# A minibinder against a bacterial ester cyclase

Target, a bacterial ester cyclase: MSTGNTRQTMARYFESAEPDVSLFAPDVAFTMMATGDTYRGPDQVRQMLDYYYRDAFDARAEARNVLIDGDHAVWEGHFIGEHTGELFGLAATGKKVCVPLVVLYDLKDGLIHKARFYLELPMLLQQIGVGQEA

Starting minibinder: SREEYNEVERRAEDALRRVTERLRRAEENGASEERIDGLRAMRQVIRAQLRNLREKGFSAIPKPRSIIFYFERVLDQ

Structure prediction before any mutation:
Amino acid sequence: MSTGNTRQTMARYFESAEPDVSLFAPDVAFTMMATGDTYRGPDQVRQMLDYYYRDAFDARAEARNVLIDGDHAVWEGHFIGEHTGELFGLAATGKKVCVPLVVLYDLKDGLIHKARFYLELPMLLQQIGVGQEA
Amino acid sequence: SREEYNEVERRAEDALRRVTERLRRAEENGASEERIDGLRAMRQVIRAQLRNLREKGFSAIPKPRSIIFYFERVLDQ
């Protein structure tokens, strides 16, 4: 698998305002590493992305760095937005959030096969007032 | 499975008891409003996940199991 093929797929994926499901392998799996929850297949992956970027938050991913090597890509940046909907049963607080996010992508046959989301969830929860500071 | 459901429900109920006791101690000890509000929010999240588990099982998004286990770990610290 060439780095050029991976670069093309990821460029298309990152350029789209909505996830382009034609870029997913049929057996795609995305994992939120902080909770260990894995979303399998294009429909569940879309639901996961909608939950974090549209439903719970009005948010975006702001890129700082993208690294590509062979069948792998790393996206590094921030999850930036506002807590505008229900998150884990907690009603919207209206608070703004900005936390580090790293996503590791594995490709297979030029399609996105797996992603591991390293979201700074403890920081996110603290920014919206969940948990304990001491 | 029924075994998995029962285990997740038990752990959720235990987490709820643990955060409730932690909140009680914080109130008794005169903790800051910010700390008390944060513990109340955690209790609300755990309550909501227990409710989602009972009403929707494992079909809810995110899965109640994942969120309950996350806060179980937070309480363990």

Every structure and binding outcome described here was predicted by computation, and none was measured.

## Helix 2 and the loop after it

With R22K/G38S/I61T in place, the binder was predicted to fall far short of its parent, the starting design. Binder Arg22 had grazed target Gln132, Gly38 had formed a backbone-to-backbone hydrogen bond with target Gly131, and Ile61 had rested on target Gln47. The variant could not be placed reliably on the target, so no single change could be blamed.

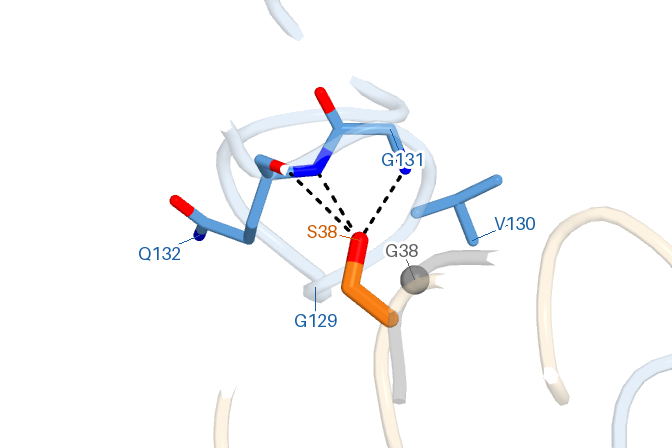
G38S near target Gly131 and Gln132, with the old side chain gray, the new one orange and target residues blue. These views use one predicted model apiece and draw its polar contacts as dashes; the description keeps to bonds found in a majority of the models.

Carrying E34Q/D37T/Q49Y, the binder formed a much weaker modelled interaction than the parent and had no dependable pose. Binder Glu34 and Asp37 had made little contact, but Gln49 had lain against target Phe88 and hydrogen-bonded to its backbone. A long, rigid tyrosine may have been unable to reproduce that bond.

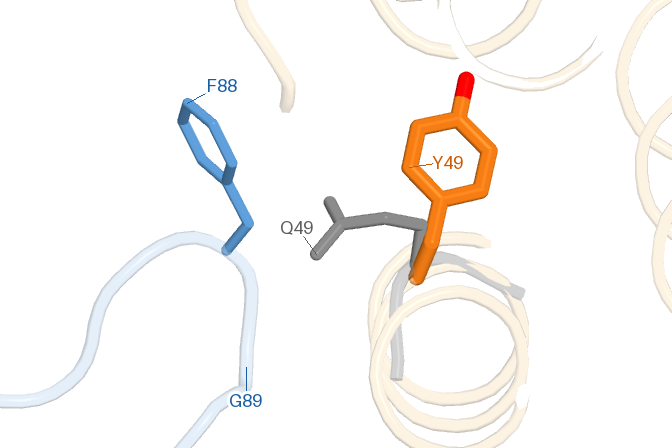
Q49Y laid onto the parent's pose, beside target Phe88 and Gly89.

Checked in silico, E34G/A41L/K63T looked like a major downgrade, with an uncertain binding mode. Binder Ala41 had fitted against target Leu90 and Val130, where leucine may have been too large. In the loop, Lys63 had packed on target Asp37 and bonded to it through its own backbone; threonine removed a positive charge beside that acid.

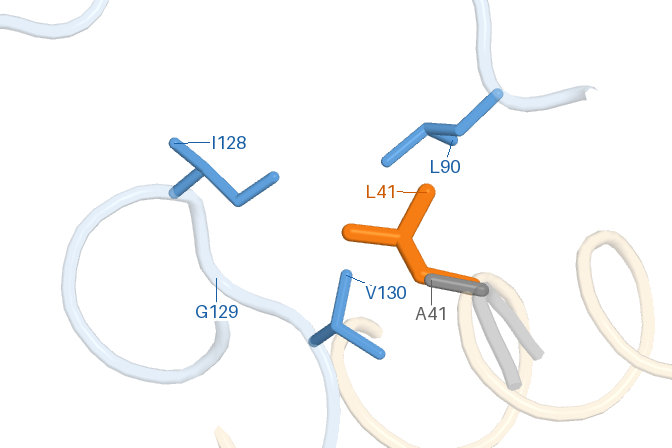
A41L beside target Leu90 and Val130.

The model indicated severely impaired binding for A41R/K63D/F71D, and no trustworthy complex emerged. Binder Ala41 and Phe71 had both touched target Val130, along with Leu90 and Leu125 respectively. The changes would have brought charges onto this greasy surface and an acid next to target Asp37, each a plausible cost.

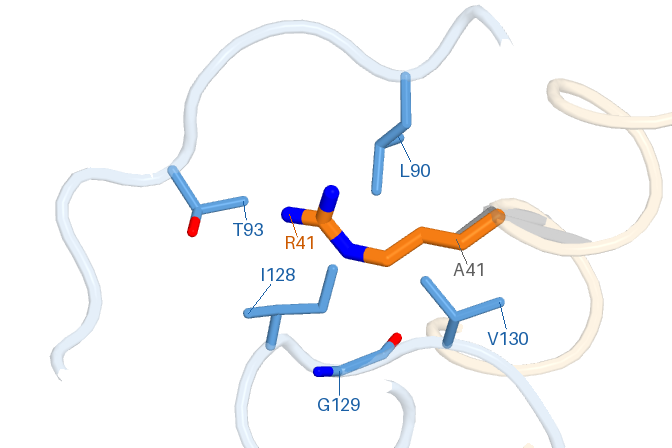
A41R laid onto the parent's pose, near target Leu90 and Val130.

The computed verdict on E34H/K63E/S66D was greatly reduced binding. Binder Lys63 and Ser66 had both leaned on target Asp37, with Ser66 also touching Thr35. Acids at both positions probably repelled Asp37, although the pose was too uncertain to show it.

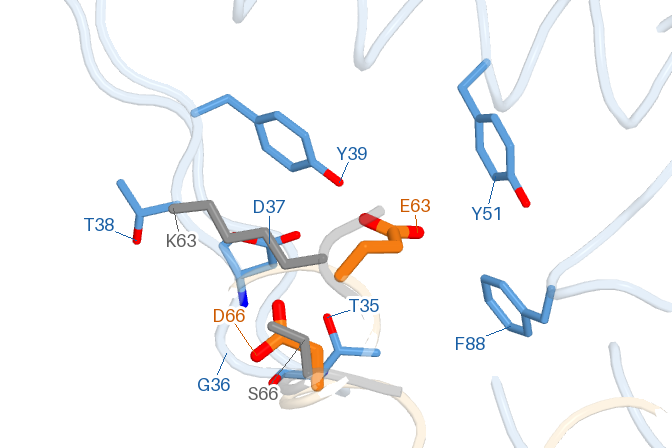
K63E/S66D laid onto the parent's pose, near target Thr35 and Asp37.

## The start of helix 2 and its partners along the interface

With R35E/L39F/Y70F, the binder appeared in the model to underperform the parent, which was still the starting design. Glutamate lost the contact of binder Arg35 with target Gln132, and Phe39, like the leucine before it, only brushed the target. Phe70 kept the tyrosine's packing on target Leu121 and Leu125 and added Pro122. These modest shifts did not clearly explain the decline.

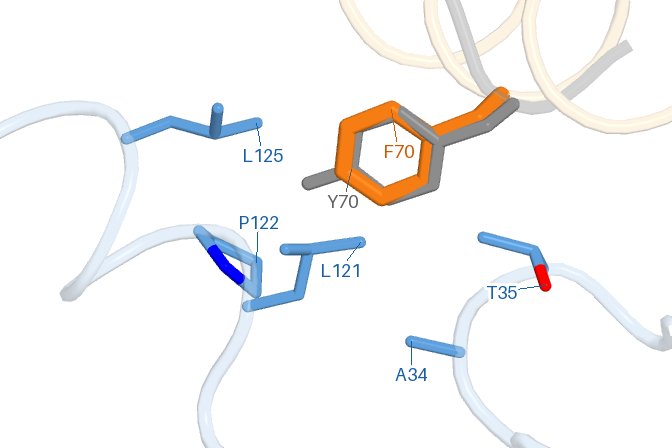
Y70F beside target Leu121, Pro122 and Leu125.

Bearing R35F/G38S/Q49I, the binder was expected to interact far more weakly than the parent, and its position was unresolved. Binder Arg35 and Gly38 had met target Gln132 and Gly131. Isoleucine could not replace the side-chain hydrogen bond from binder Gln49 to the backbone of target Phe88, a possible cause among the combined changes.

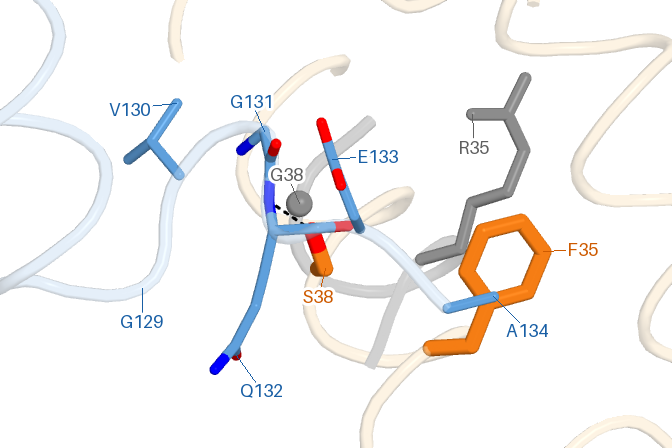
G38S/R35F near target Gly131, Gln132 and Glu133.

In silico, R35Y/A48N/S66K came out as a steep downgrade with no settled pose. Besides altering the contact with target Gln132, it enlarged two small binder residues: Ala48, against target Gly89, and Ser66, against target Thr35 and Asp37. Crowding may have outweighed any attraction between the new lysine and Asp37.

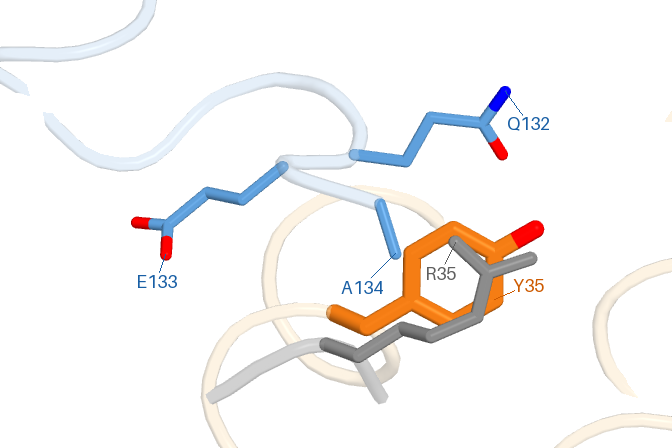
R35Y laid onto the parent's pose, near target Gln132 and Glu133.

Model output for R35E/M42R/Y70H pointed to badly impaired binding and gave no reliable arrangement. Binder Arg35 and Met42 had packed on target Gln132 and Gly131, and Tyr70 had covered target Leu121 and Leu125. The smaller, more polar histidine was probably a poor partner for those leucines.

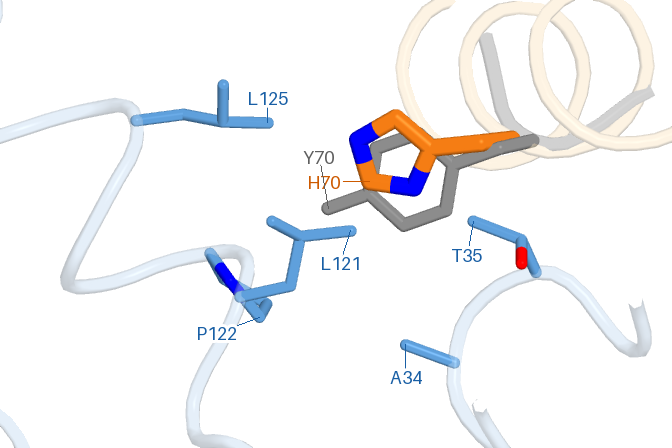
Y70H laid onto the parent's pose, beside target Leu121 and Leu125.

For R35L/V45E/K63V, the predicted verdict was sharply reduced binding, without a credible pose. The changes removed the basic binder side chains beside target Gln132 and Asp37. They also put a carboxylate where binder Val45 had touched target Phe88, and burying a charge against that ring would likely have been costly.

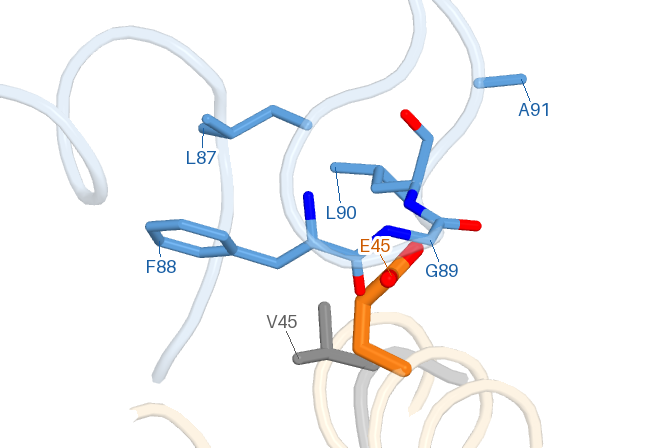
V45E laid onto the parent's pose, beside target Phe88 and Leu90.

With E34D/R35K/I61M, the modelled binder lagged far behind the parent and could not be positioned with confidence. Binder Glu34 had no lasting contact, while Arg35 and Ile61 had touched target Gln132 and Gln47. All three changes were conservative, and the contacts did not account for so large a loss.

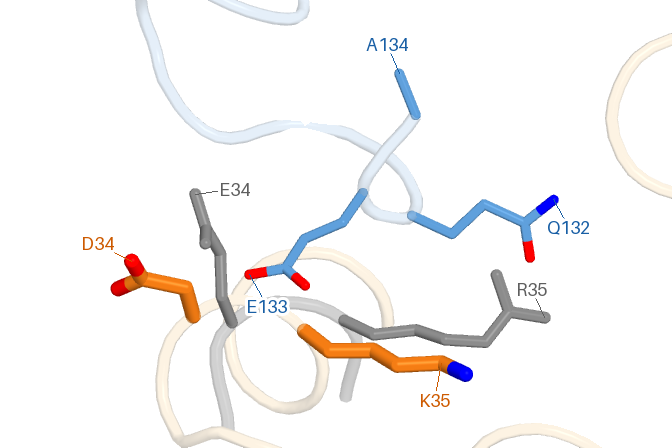
R35K/E34D near target Gln132 and Glu133.

Carrying R22Y/E34N/I67M, the binder had a far weaker predicted interaction than the parent, again with an unreliable pose. Binder Arg22 and Glu34 were peripheral, whereas Ile67 in helix 3 had packed on target Phe88. Flexible methionine may have supported that ring less well than branched isoleucine.

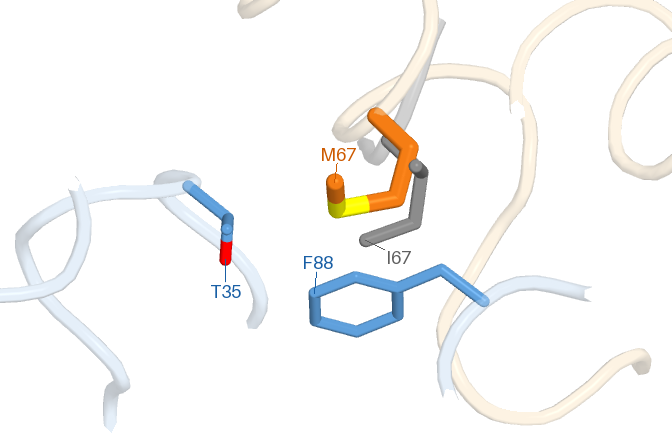
I67M beside target Thr35 and Phe88.

## The polar edges at positions 38 and 63

Assessed computationally, D14N/G38S/K63R looked like an upgrade, and it became the new parent. Binder position 14 stayed clear of the target. Ser38 hydrogen-bonded to the backbone of both target Gly131 and Gln132, where glycine had bonded only to Gly131. Arg63 kept the lysine's contacts with target Asp37, and its broad guanidinium-tipped side chain also packed on target Tyr39 and hydrogen-bonded to target Gln44.

Either gain could have mattered. G38S had also appeared in two much poorer designs, which suggested that its companions had caused those losses or that its value depended on context.

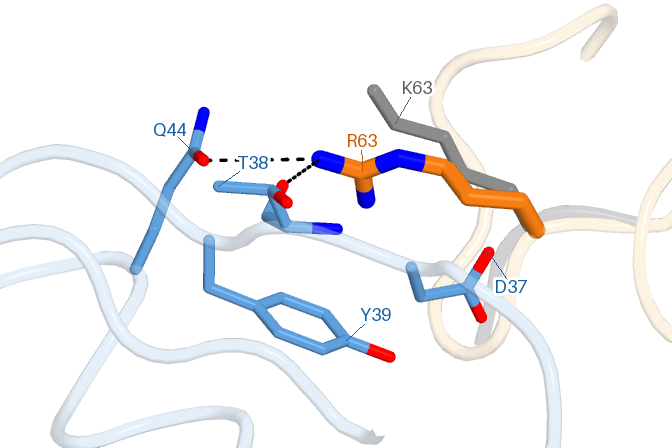
K63R beside target Asp37, Tyr39 and Gln44.

The model gave S38Q/R63F/F71W much poorer binding than this new parent, with no dependable pose. Phenylalanine could supply neither the charge of binder Arg63 nor its hydrogen bond to target Gln44. Glutamine may have been too long for Ser38's place against the target backbone, and tryptophan too large for Phe71's place on target Leu125 and Val130.

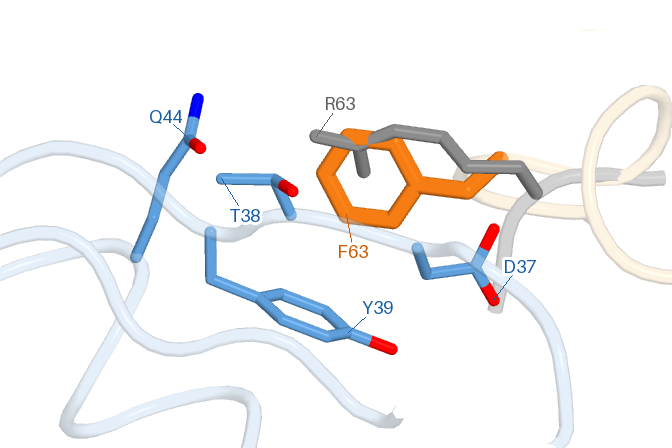
R63F beside target Asp37, Tyr39 and Gln44.

## Helix 2 and the end of helix 3

The predicted verdict on R35E/M42L/V74A was essentially unchanged binding, and the parent was retained. Binder Arg35 and Met42 had by now only skimmed target residues 130 to 132, and their replacements made no persistent contact; nor did either residue at position 74. Elsewhere, binder Phe71 gained target Phe88 while Ala41 lost target Leu90. Arg35 thus seemed dispensable, at least in this background.

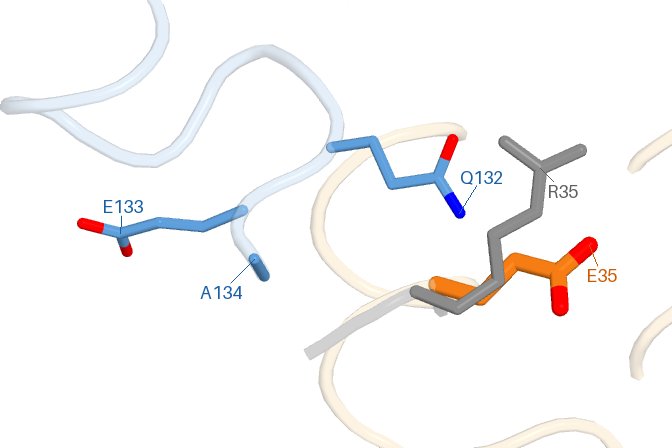
R35E near target Gln132 and Glu133.

With T20S/V45I/V74A in place, the binder was predicted to outbind the parent, and all three changes were kept. Binder positions 20 and 74 had no steady target contact before or after. Ile45 preserved the valine's packing on target Phe88 and Leu90 and, being one carbon larger, also reached Val130. Meanwhile binder Ala41 lost Val130, and binder Gln44 stopped packing on Leu90. Fuller coverage of this hydrophobic patch by Ile45 was the likeliest explanation, although V45I was never tested alone.

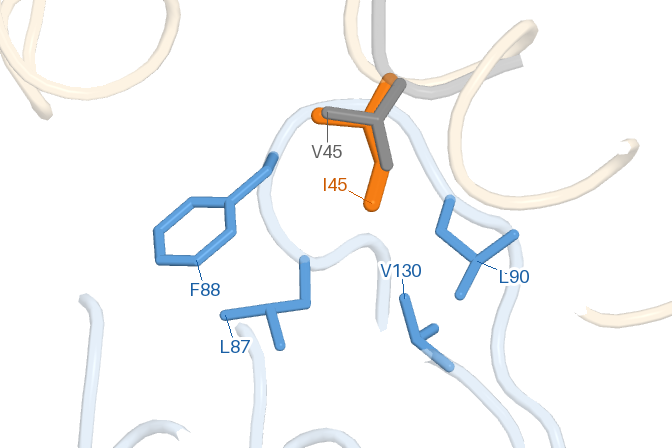
V45I among target Phe88, Leu90 and Val130.

## The interface as a whole

The best design carried D14N/T20S/G38S/V45I/K63R/V74A. It had a confidently modelled interface and was predicted to bind far better than the starting design.

Final sequence: SREEYNEVERRAENALRRVSERLRRAEENGASEERIDSLRAMRQIIRAQLRNLREKGFSAIPRPRSIIFYFERALDQ

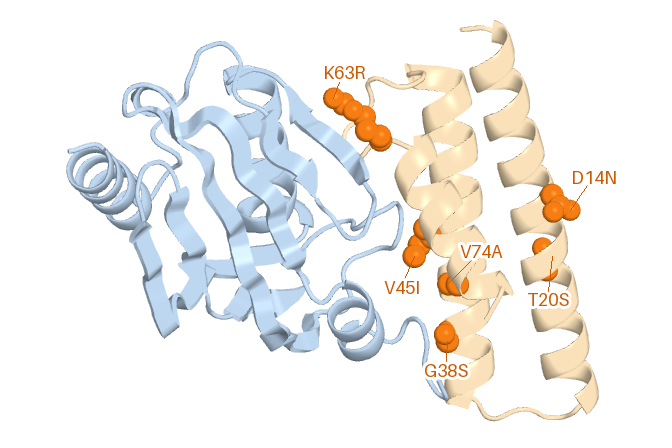
The final complex, with the target pale blue, the binder pale orange and the side chains that differ from the start as orange spheres.

The predictions favored a hydrophobic center built around target Phe88, Leu90 and Val130. Binder Ile45 spanned all three, with Pro62 and Ile67 also against Phe88 and Ile61 against target Tyr39, Gln47 and Tyr51. Aromatic Tyr70 and Phe71 covered the adjoining Leu121, Leu125 and Val130, while small alanines at binder positions 41 and 48 fitted against target Leu90 and Gly89.

Around this center, the models favored hydrogen bonds, many to the target's backbone: binder Ser38 to Gly131 and Gln132, Gln44 to Gly89, Gln49 to Phe88, Ser66 to Thr35 and Arg73 to Ala34. Near target Asp37, Tyr39 and Gln44, they favored arginine at binder position 63, supported by the small, polar Ser66.

Because changes always came in groups, the warnings remained inferences. The predictions argued against acids facing target Asp37, charges on the hydrophobic patch, bulkier residues at binder positions 41, 48 and 66, and loss of the Gln49 hydrogen bond.